# Designing an antibody against a thioredoxin-like domain

A surface that mixes exposed aromatic rings, bare backbone and charged side chains poses a chemical problem: a binder must cover the nonpolar patches while replacing the water it strips from polar groups. Our target, a thioredoxin-like fold domain-containing protein from an Oscillospiraceae bacterium, offers such a surface, built largely from loops and helices. Every structure and binding outcome here is computed rather than measured.

Target sequence: MKKLKVFILKNCPYCIRAIAYINELVKENSAYADIEVEYIDERKDSAIADKYDYFYVPSFYIEEKKVFEGAIDKDGVRKILDKFI

Starting antibody Fv: VH: EVQLVESGAEVKKPGASVKVSCKASGYTFTSHAMHWVRQAPGQRLEWMGWINPYYDYPKYSQKFQDRVTITRDTSASTAYMELSSLRSEDTAIYYCARELTKRVGKRYYDSYAILDYWGQGTLVTVSS VL: QSALTQPASVSGSPGQSITISCTGTSSDVGYNNGVSWFQQHPGKAPKLMLYDVSKRPSGVSSRFSGSKSGNTASLTISGLQAEDEADYYCSSDASDDTVVFGGGTKLTVL

Backbone model:
Amino acid sequence: MKKLKVFILKNCPYCIRAIAYINELVKENSAYADIEVEYIDERKDSAIADKYDYFYVPSFYIEEKKVFEGAIDKDGVRKILDKFI
Amino acid sequence: EVQLVESGAEVKKPGASVKVSCKASGYTFTSHAMHWVRQAPGQRLEWMGWINPYYDYPKYSQKFQDRVTITRDTSASTAYMELSSLRSEDTAIYYCARELTKRVGKRYYDSYAILDYWGQGTLVTVSS
Amino acid sequence: QSALTQPASVSGSPGQSITISCTGTSSDVGYNNGVSWFQQHPGKAPKLMLYDVSKRPSGVSSRFSGSKSGNTASLTISGLQAEDEADYYCSSDASDDTVVFGGGTKLTVL
Repeated sequence: MKKLKVFILKNCPYCIRAIAYINELVKENSAYADIEVEYIDERKDSAIADKYDYFYVPSFYIEEKKVFEGAIDKDGVRKILDKFI
Repeated sequence: EVQLVESGAEVKKPGASVKVSCKASGYTFTSHAMHWVRQAPGQRLEWMGWINPYYDYPKYSQKFQDRVTITRDTSASTAYMELSSLRSEDTAIYYCARELTKRVGKRYYDSYAILDYWGQGTLVTVSS
Repeated sequence: QSALTQPASVSGSPGQSITISCTGTSSDVGYNNGVSWFQQHPGKAPKLMLYDVSKRPSGVSSRFSGSKSGNTASLTISGLQAEDEADYYCSSDASDDTVVFGGGTKLTVL
């Protein structure tokens, strides 16, 4: 099963919104229910996060490839989740 | 020094389109979301949308989503706003504005809607 | 959609303090601390004076301060000076990933 990794920082406005959107979308559409989402905090999980080549949070990875980073909205998050269907 | 330089004033007829450019300098263009805001004479500021310039990903105001297109050219460090089907009430000054980015450690994030640098404004006049 | 509510005008004398209110809803001003204030002199682009309710950008005088309670944010300017005469706009994050501006307040220094 494919895993979505989301790199975040506490207090990042787009990260807070992205986390909320993932939760909403999973509730709204059962097709997303089997997606395993792993949140990796740059400060708390720095040993893991330092292995990844991103500048901006939120940063989204599927199978170790960055698919998006930076400013995003709910439709943008939906498009990322659609890659698992 | 951060600068946002917009294209010159334009006069258009109803039904036409206008495309305003915003050339950025003094910072990494793709590192900051860019907003477009307009102001009709004697009226309030009105938000039109933003773009994530790295991923070419725009978000539009519901009011404008049917007529506005926000794009960019990363090689020219330039953002664009195109407004179609112009009406006289679209007469306004159109501003680009950069979103503030904060640094934490070696990472960055955009501070949603904190607009720290603005272009000089582009007057678009729509008259018959 | 709806503008945040600001008084149309306020006035004060040099040296006095004034406060400009900005009232929205739980979906914008009450949603989070994403409230900004902009100063605009005639013929000029807006200038960011405060962000995150009360934080000042570098180069902005400590005479400018901000607060928020519930759905109402406030800008306070102490020690009024002639150059403070301008239009002032608040803006807020909204829960639908949009930005809402206030209607603007004309400050006159008498």

Numbering runs sequentially along each chain, without an antibody numbering scheme. Each mutant is compared with the parent, meaning the best design up to that point.

1. If heavy-chain Asp110 is changed to Phe and light-chain Tyr31 to Glu, the antibody is predicted to bind more strongly. In CDR-H3, Asp110 rests against target Tyr14, whereas Phe also reaches Tyr56 and Ala71, a nonpolar setting that plausibly suits a ring better than a charge. In CDR-L1, Glu31 turns a glancing contact with target Arg17 into a salt bridge. Either could contribute, and both carry forward.

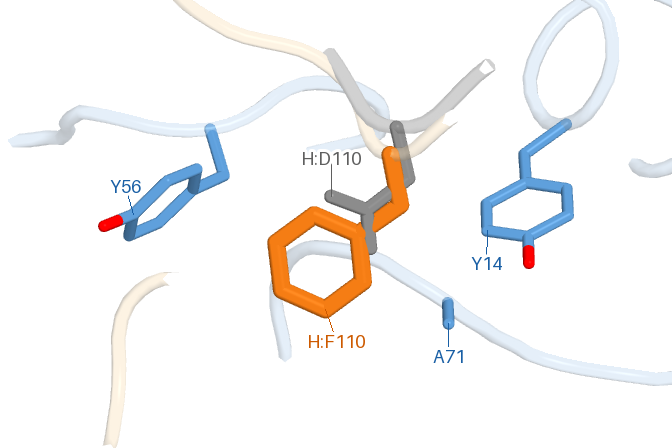
Heavy-chain Asp110 to Phe, with the old side chain gray, the new one orange and target Tyr14, Tyr56 and Ala71 blue. Throughout, dashed lines are the polar contacts of just the one model drawn; the text follows the consensus of the predictions, so the two can differ.

2. Introduced into the parent, heavy-chain Lys59 to Glu and Arg107 to Ile produce a large predicted loss in binding. In the parent, Lys59 in CDR-H2 pairs with target Asp73, and Arg107 in CDR-H3 with target Glu42 and Asp50. The mutant cannot be placed reliably, so its contacts are unknown, but reversing or removing positive charge beside these acids is a likely cause. The parent stays.

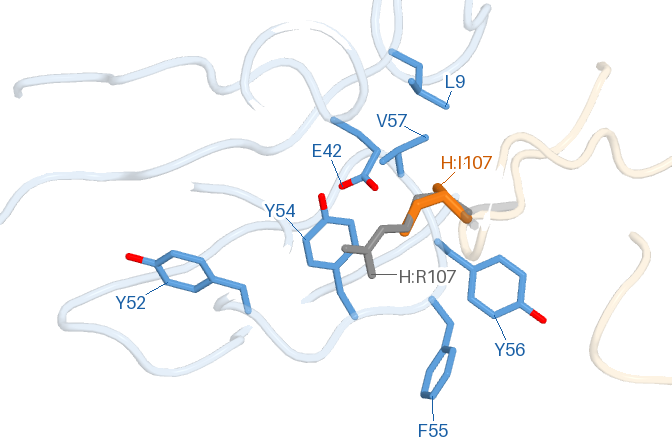
Heavy-chain Arg107 to Ile, near target Glu42, Tyr54 and Phe55.

3. Checked in silico, heavy-chain Ala33 to Leu and Tyr55 to Ala, with light-chain Glu31 back to Tyr, look like an upgrade. Leu33 in CDR-H1 reaches target Tyr14 and Ala71, probably filling space that Ala leaves empty. Ala55 in CDR-H2 still touches target Phe68 but lets go of Glu69. Tyr31 lies against target Arg17, so the salt bridge from this position appears dispensable. All three are adopted.

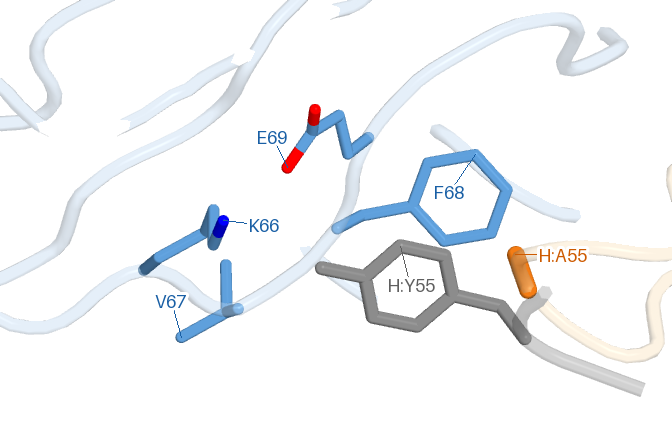
Heavy-chain Tyr55 to Ala, beside target Phe68 and Glu69.

4. Introduce heavy-chain Glu99 to Val, Arg107 to Ser and Tyr109 to Ile, all in CDR-H3, and the model gives a steep decline in binding. Ser107 hydrogen-bonds to target Glu42 but loses Arg's salt bridges and its bonds to the backbone of Ala49 and Tyr54. Ile109 touches only target Cys12, where Tyr also covers Leu9, Asn11 and Pro13. Position 99 has little contact to lose. Removing Arg107 is a plausible cause, though not an isolated one, and the mutant is dropped.

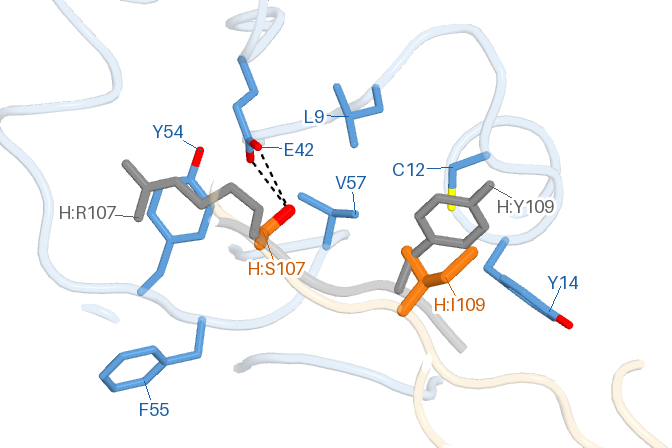
Heavy-chain Arg107 to Ser and Tyr109 to Ile, near target Leu9, Cys12, Glu42 and Tyr54.

5. With the parent as baseline, heavy-chain Tyr108 to Phe, Tyr109 to Arg and Phe110 to Leu keep predicted affinity about level. Phe108 retains the backbone pairing with target Phe55 and the packing on Tyr56, but not the bond to Val57. Arg109 trades much of Tyr's packing for a salt bridge to target Glu42, while Leu110 covers only target Tyr14 and Ala71. Gains and losses may cancel. The parent stays.

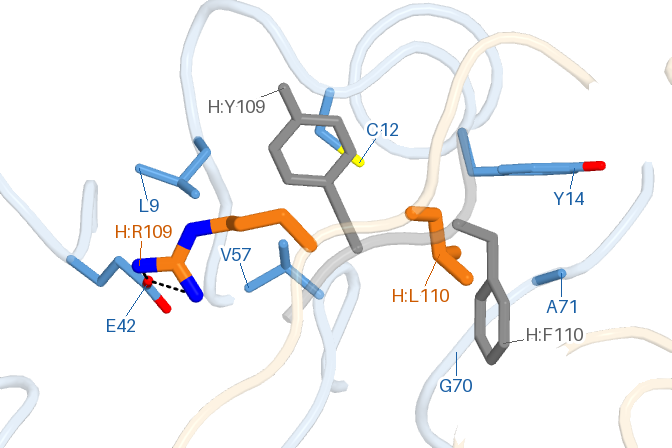
Heavy-chain Phe110 to Leu and Tyr109 to Arg, near target Leu9, Tyr14, Glu42 and Ala71.

6. With heavy-chain Ser31 changed to Met, Trp50 to Lys and Arg107 to His, the antibody is expected to bind far less strongly. Met31 touches target Tyr56 without Ser's hydrogen bond. In CDR-H2, Lys50 gives up Trp's packing on target Tyr14, Ala71 and Ile72; it bonds to Tyr14 but brings positive charge close to Arg17. His107 still reaches target Glu42, without a salt bridge. Each could hurt, and none is kept.

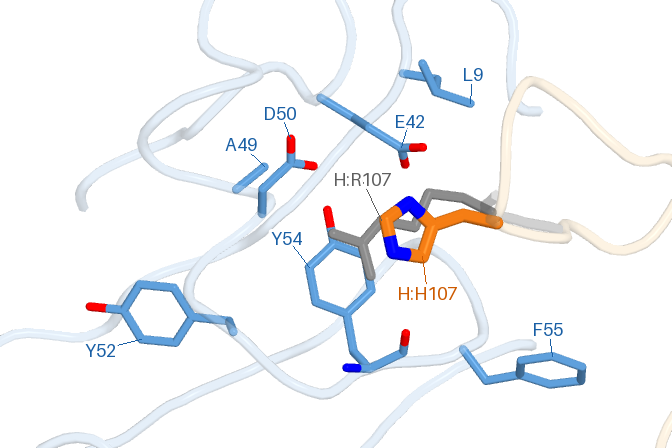
Heavy-chain Arg107 to His, near target Glu42, Asp50, Tyr54 and Phe55.

7. Heavy-chain Asn52 to Arg and Lys106 to Ile produce a large loss in computed binding. The parent's Asn52, in CDR-H2, hydrogen-bonds to the backbone of target Glu69 and Ala71, and its Lys106, in CDR-H3, pairs with target Asp50. No dependable model of the mutant complex emerges, so we can only suspect that these interactions are missed. The parent stands.

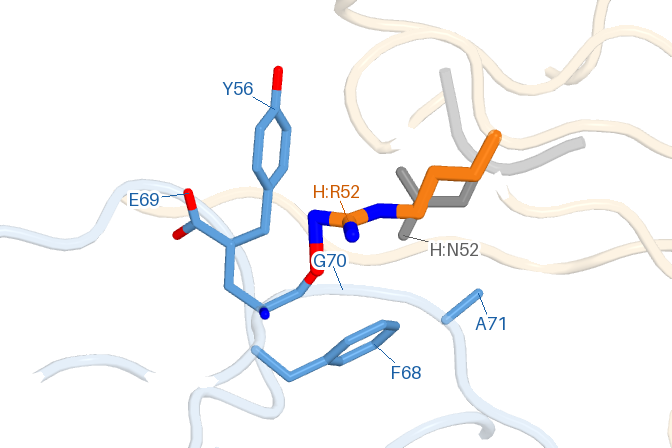
Heavy-chain Asn52 to Arg, beside target Glu69, Gly70 and Ala71.

8. In silico, heavy-chain Tyr57 to His with light-chain Asp96 to Tyr looks like a major downgrade. His57 in CDR-H2 keeps contact with target Phe68 and a hydrogen bond to Asp73, but no longer lies across Asp73 and Gly76 or bonds to the Gly76 backbone. Position 96 in CDR-L3 only grazes target Tyr21 either way. The smaller, more polar ring at 57 is the likelier cause. Both substitutions are discarded.

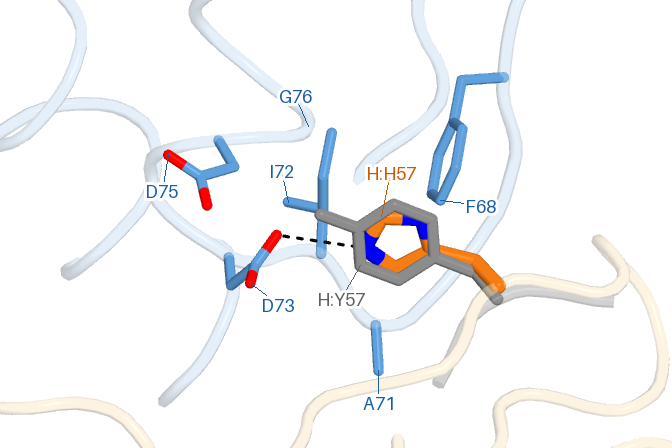
Heavy-chain Tyr57 to His, near target Phe68, Asp73 and Gly76.

9. Introduce heavy-chain Trp50 to Gln and Tyr54 to Lys, both in CDR-H2, and predicted binding declines sharply. Lys54 touches target Tyr56 and Glu69 much as Tyr does. Gln50 hydrogen-bonds to target Tyr14 but abandons Trp's packing. As in mutant 6, a polar bond seems a poor replacement for that broad ring. The parent stays.

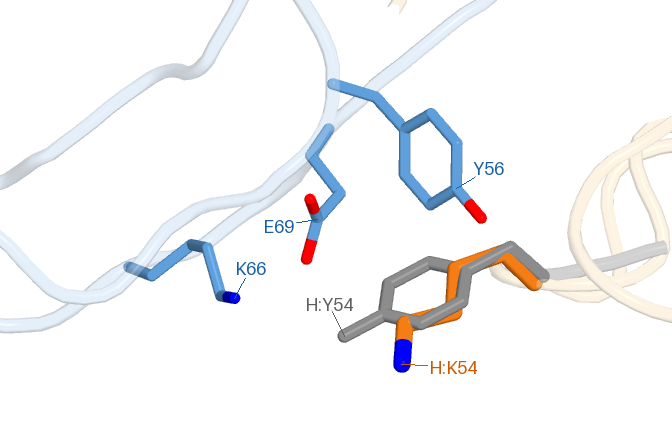
Heavy-chain Tyr54 to Lys, near target Tyr56, Lys66 and Glu69.

10. Relative to the parent, heavy-chain Tyr108 to Ile and Phe110 to His, with light-chain Asp97 to Asn, lower predicted affinity. Ile108 preserves the backbone pairing with target Phe55 and Val57, while His110 loses target Tyr56 and Gly70. In CDR-L3, Asn97 keeps the bond to target Tyr21 and gains one to the Ile72 backbone, but reduces the Arg17 salt bridge to a hydrogen bond. The lost charge and the more polar ring may both matter. Nothing carries forward.

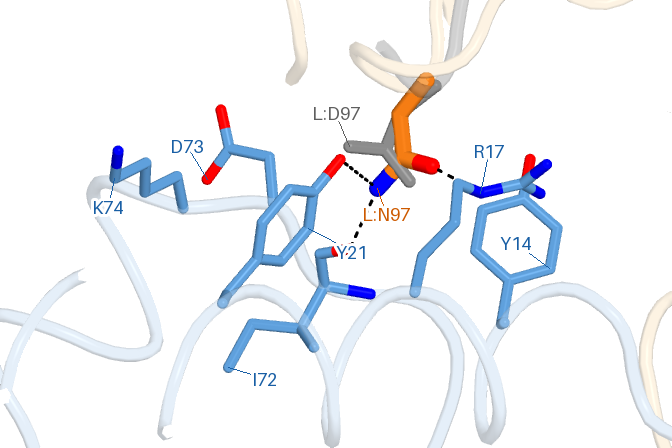
Light-chain Asp97 to Asn, near target Tyr14, Arg17, Tyr21 and Ile72.

11. If heavy-chain Tyr57 and Tyr109 both become Phe and light-chain Ala94 becomes His, the antibody is predicted to bind about as strongly. Phe57 loses Tyr's hydrogen bonds yet covers target Phe68, Ile72, Asp73 and Gly76, suggesting that the ring matters more than the hydroxyl. Phe109 keeps most of Tyr's packing and adds target Val57. His94 in CDR-L3 loses a backbone bond to target Arg17. The parent is retained.

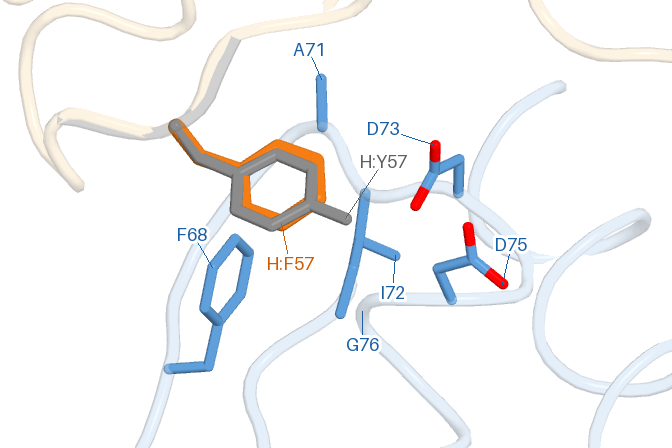
Heavy-chain Tyr57 to Phe, near target Phe68, Ile72, Asp73 and Gly76.

12. Heavy-chain Tyr112 to Leu and light-chain Asp97 to Gly produce a loss in modelled binding. Leu112 in CDR-H3 meets target Pro13 just as Tyr does. Gly97, lacking a side chain, forfeits the salt bridge to target Arg17, the hydrogen bond to Tyr21 and most nearby packing. This and mutant 10 point toward a role for the acid at 97. The mutant is set aside.

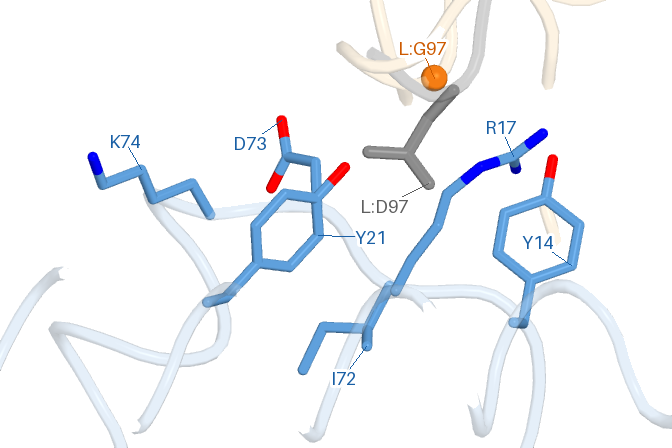
Light-chain Asp97 to Gly, near target Tyr14, Arg17 and Tyr21.

13. Checked computationally, heavy-chain Ser31 to His with Tyr109 to Ile looks like an upgrade. His31 in CDR-H1 keeps both the hydrogen bond and the packing with target Tyr56, and the backbone of heavy-chain Thr30 gains a bond to that ring's hydroxyl. Ile109 holds target Leu9 and Cys12 but releases Asn11 and Pro13, while heavy-chain Arg107 gains Leu9 and loses Asp50. The contacts do not clearly explain the gain, although it suggests that Ile109 alone does not account for mutant 4. Both substitutions enter the parent.

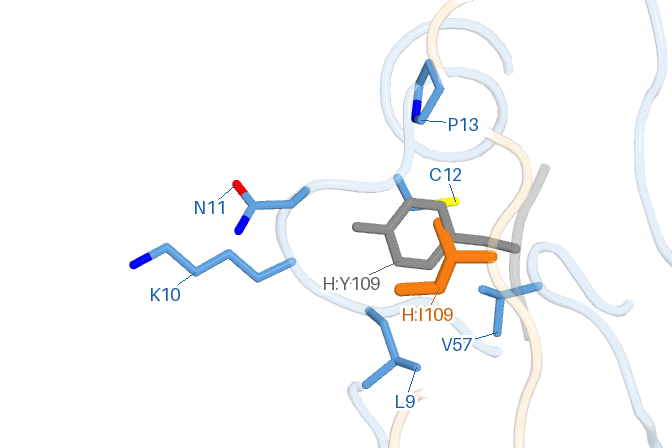
Heavy-chain Tyr109 to Ile, near target Leu9, Asn11, Cys12 and Pro13.

14. Introduce heavy-chain Ile109 to Phe and light-chain Ser95 to Gly, and the prediction is a steep decline in binding. Phe109 adds contacts with target Pro13 and Val57, whereas Gly95 in CDR-L3 loses a backbone hydrogen bond to target Tyr21. Since Phe109 is tolerated in mutant 11, glycine may be loosening the light-chain loop, but the contacts hardly explain so large a drop. The parent stays.

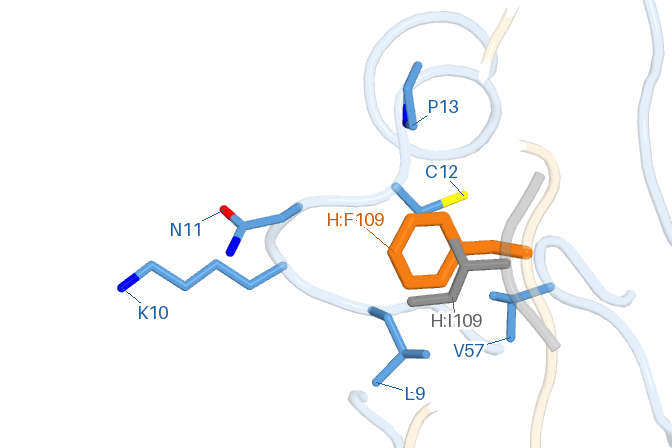
Heavy-chain Ile109 to Phe, near target Leu9, Cys12, Pro13 and Val57.

15. Against the parent, heavy-chain Asn52 to Tyr and Tyr112 to Met leave computed affinity near baseline. Tyr52 keeps the bond to the target Glu69 backbone and loses the one to Ala71, perhaps compensating by lying along Phe68 through Ala71. Bulk alone at 52 is therefore an unlikely explanation for mutant 7. Met112 still meets target Pro13. Neither is adopted.

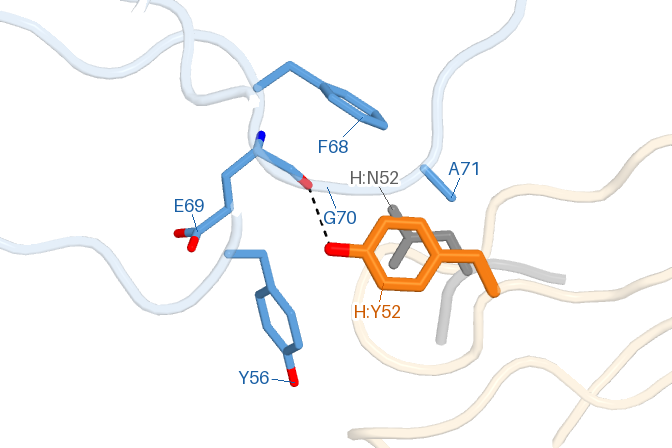
Heavy-chain Asn52 to Tyr, beside target Phe68, Glu69, Gly70 and Ala71.

16. If heavy-chain Tyr57 is changed to Leu and light-chain Asp97 to Glu, the antibody is expected to bind far less strongly. Glu97 preserves the salt bridge to target Arg17 and the bond to Tyr21. Leu57 touches target Phe68 and Ile72 but loses Asp73 and Gly76. Taken with His and Phe, this suggests that position 57 needs a ring large enough to span the patch. The parent stays.

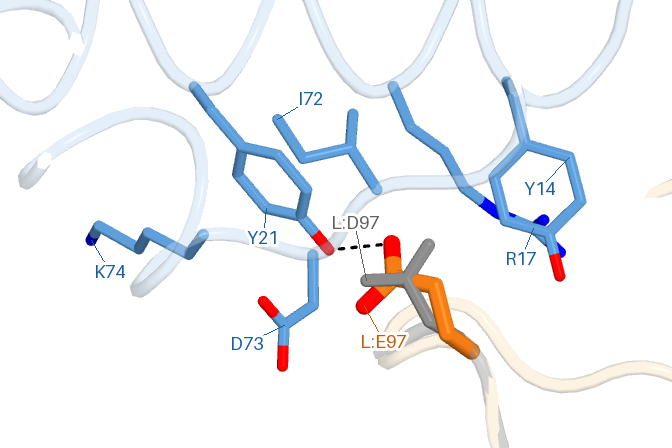
Light-chain Asp97 to Glu, near target Arg17, Tyr21 and Asp73.

The best design overall is mutant 13, predicted to bind far better than the start, with a confidently modelled interface. Its net substitutions are all heavy-chain: Ser31 to His, Ala33 to Leu, Tyr55 to Ala, Tyr109 to Ile and Asp110 to Phe.

Final sequence: VH: EVQLVESGAEVKKPGASVKVSCKASGYTFTHHLMHWVRQAPGQRLEWMGWINPYADYPKYSQKFQDRVTITRDTSASTAYMELSSLRSEDTAIYYCARELTKRVGKRYIFSYAILDYWGQGTLVTVSS VL: QSALTQPASVSGSPGQSITISCTGTSSDVGYNNGVSWFQQHPGKAPKLMLYDVSKRPSGVSSRFSGSKSGNTASLTISGLQAEDEADYYCSSDASDDTVVFGGGTKLTVL

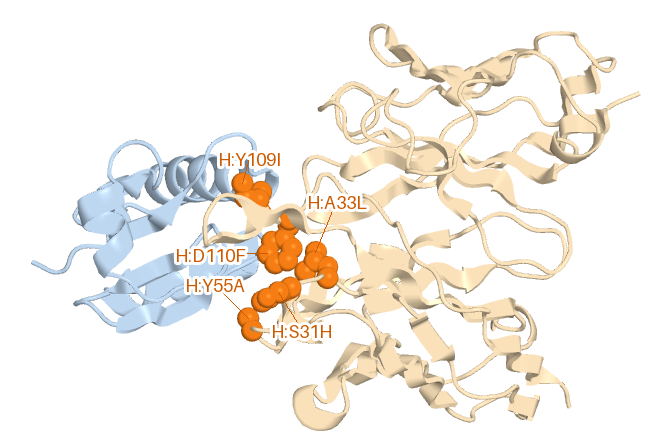
The whole final complex, with the target pale blue, the antibody pale orange and side chains that differ from the start as orange spheres.

What does this target want? Because every mutant combines substitutions, the assignments are inferences. The predictions favor nonpolar cover over target Tyr14 and Ala71, supplied by heavy-chain Leu33, Trp50 and Phe110, and Tyr or Phe at heavy-chain 57, spanning target Phe68, Asp73 and Gly76. Target Tyr56 suits a hydrogen-bonding partner such as heavy-chain His31. Heavy-chain 108 pairs with the target through its backbone, 109 does well with Ile, and 112 seems permissive.

Around this core, the predictions favor complementary charges: heavy-chain Arg107, Lys106 and Lys59 facing target Glu42, Asp50 and Asp73, respectively, and an acid at light-chain 97 facing target Arg17. They argue against removing those charges, putting a polar side chain at heavy-chain 50, shrinking the ring at heavy-chain 57 and, more tentatively, placing Gly at light-chain 95.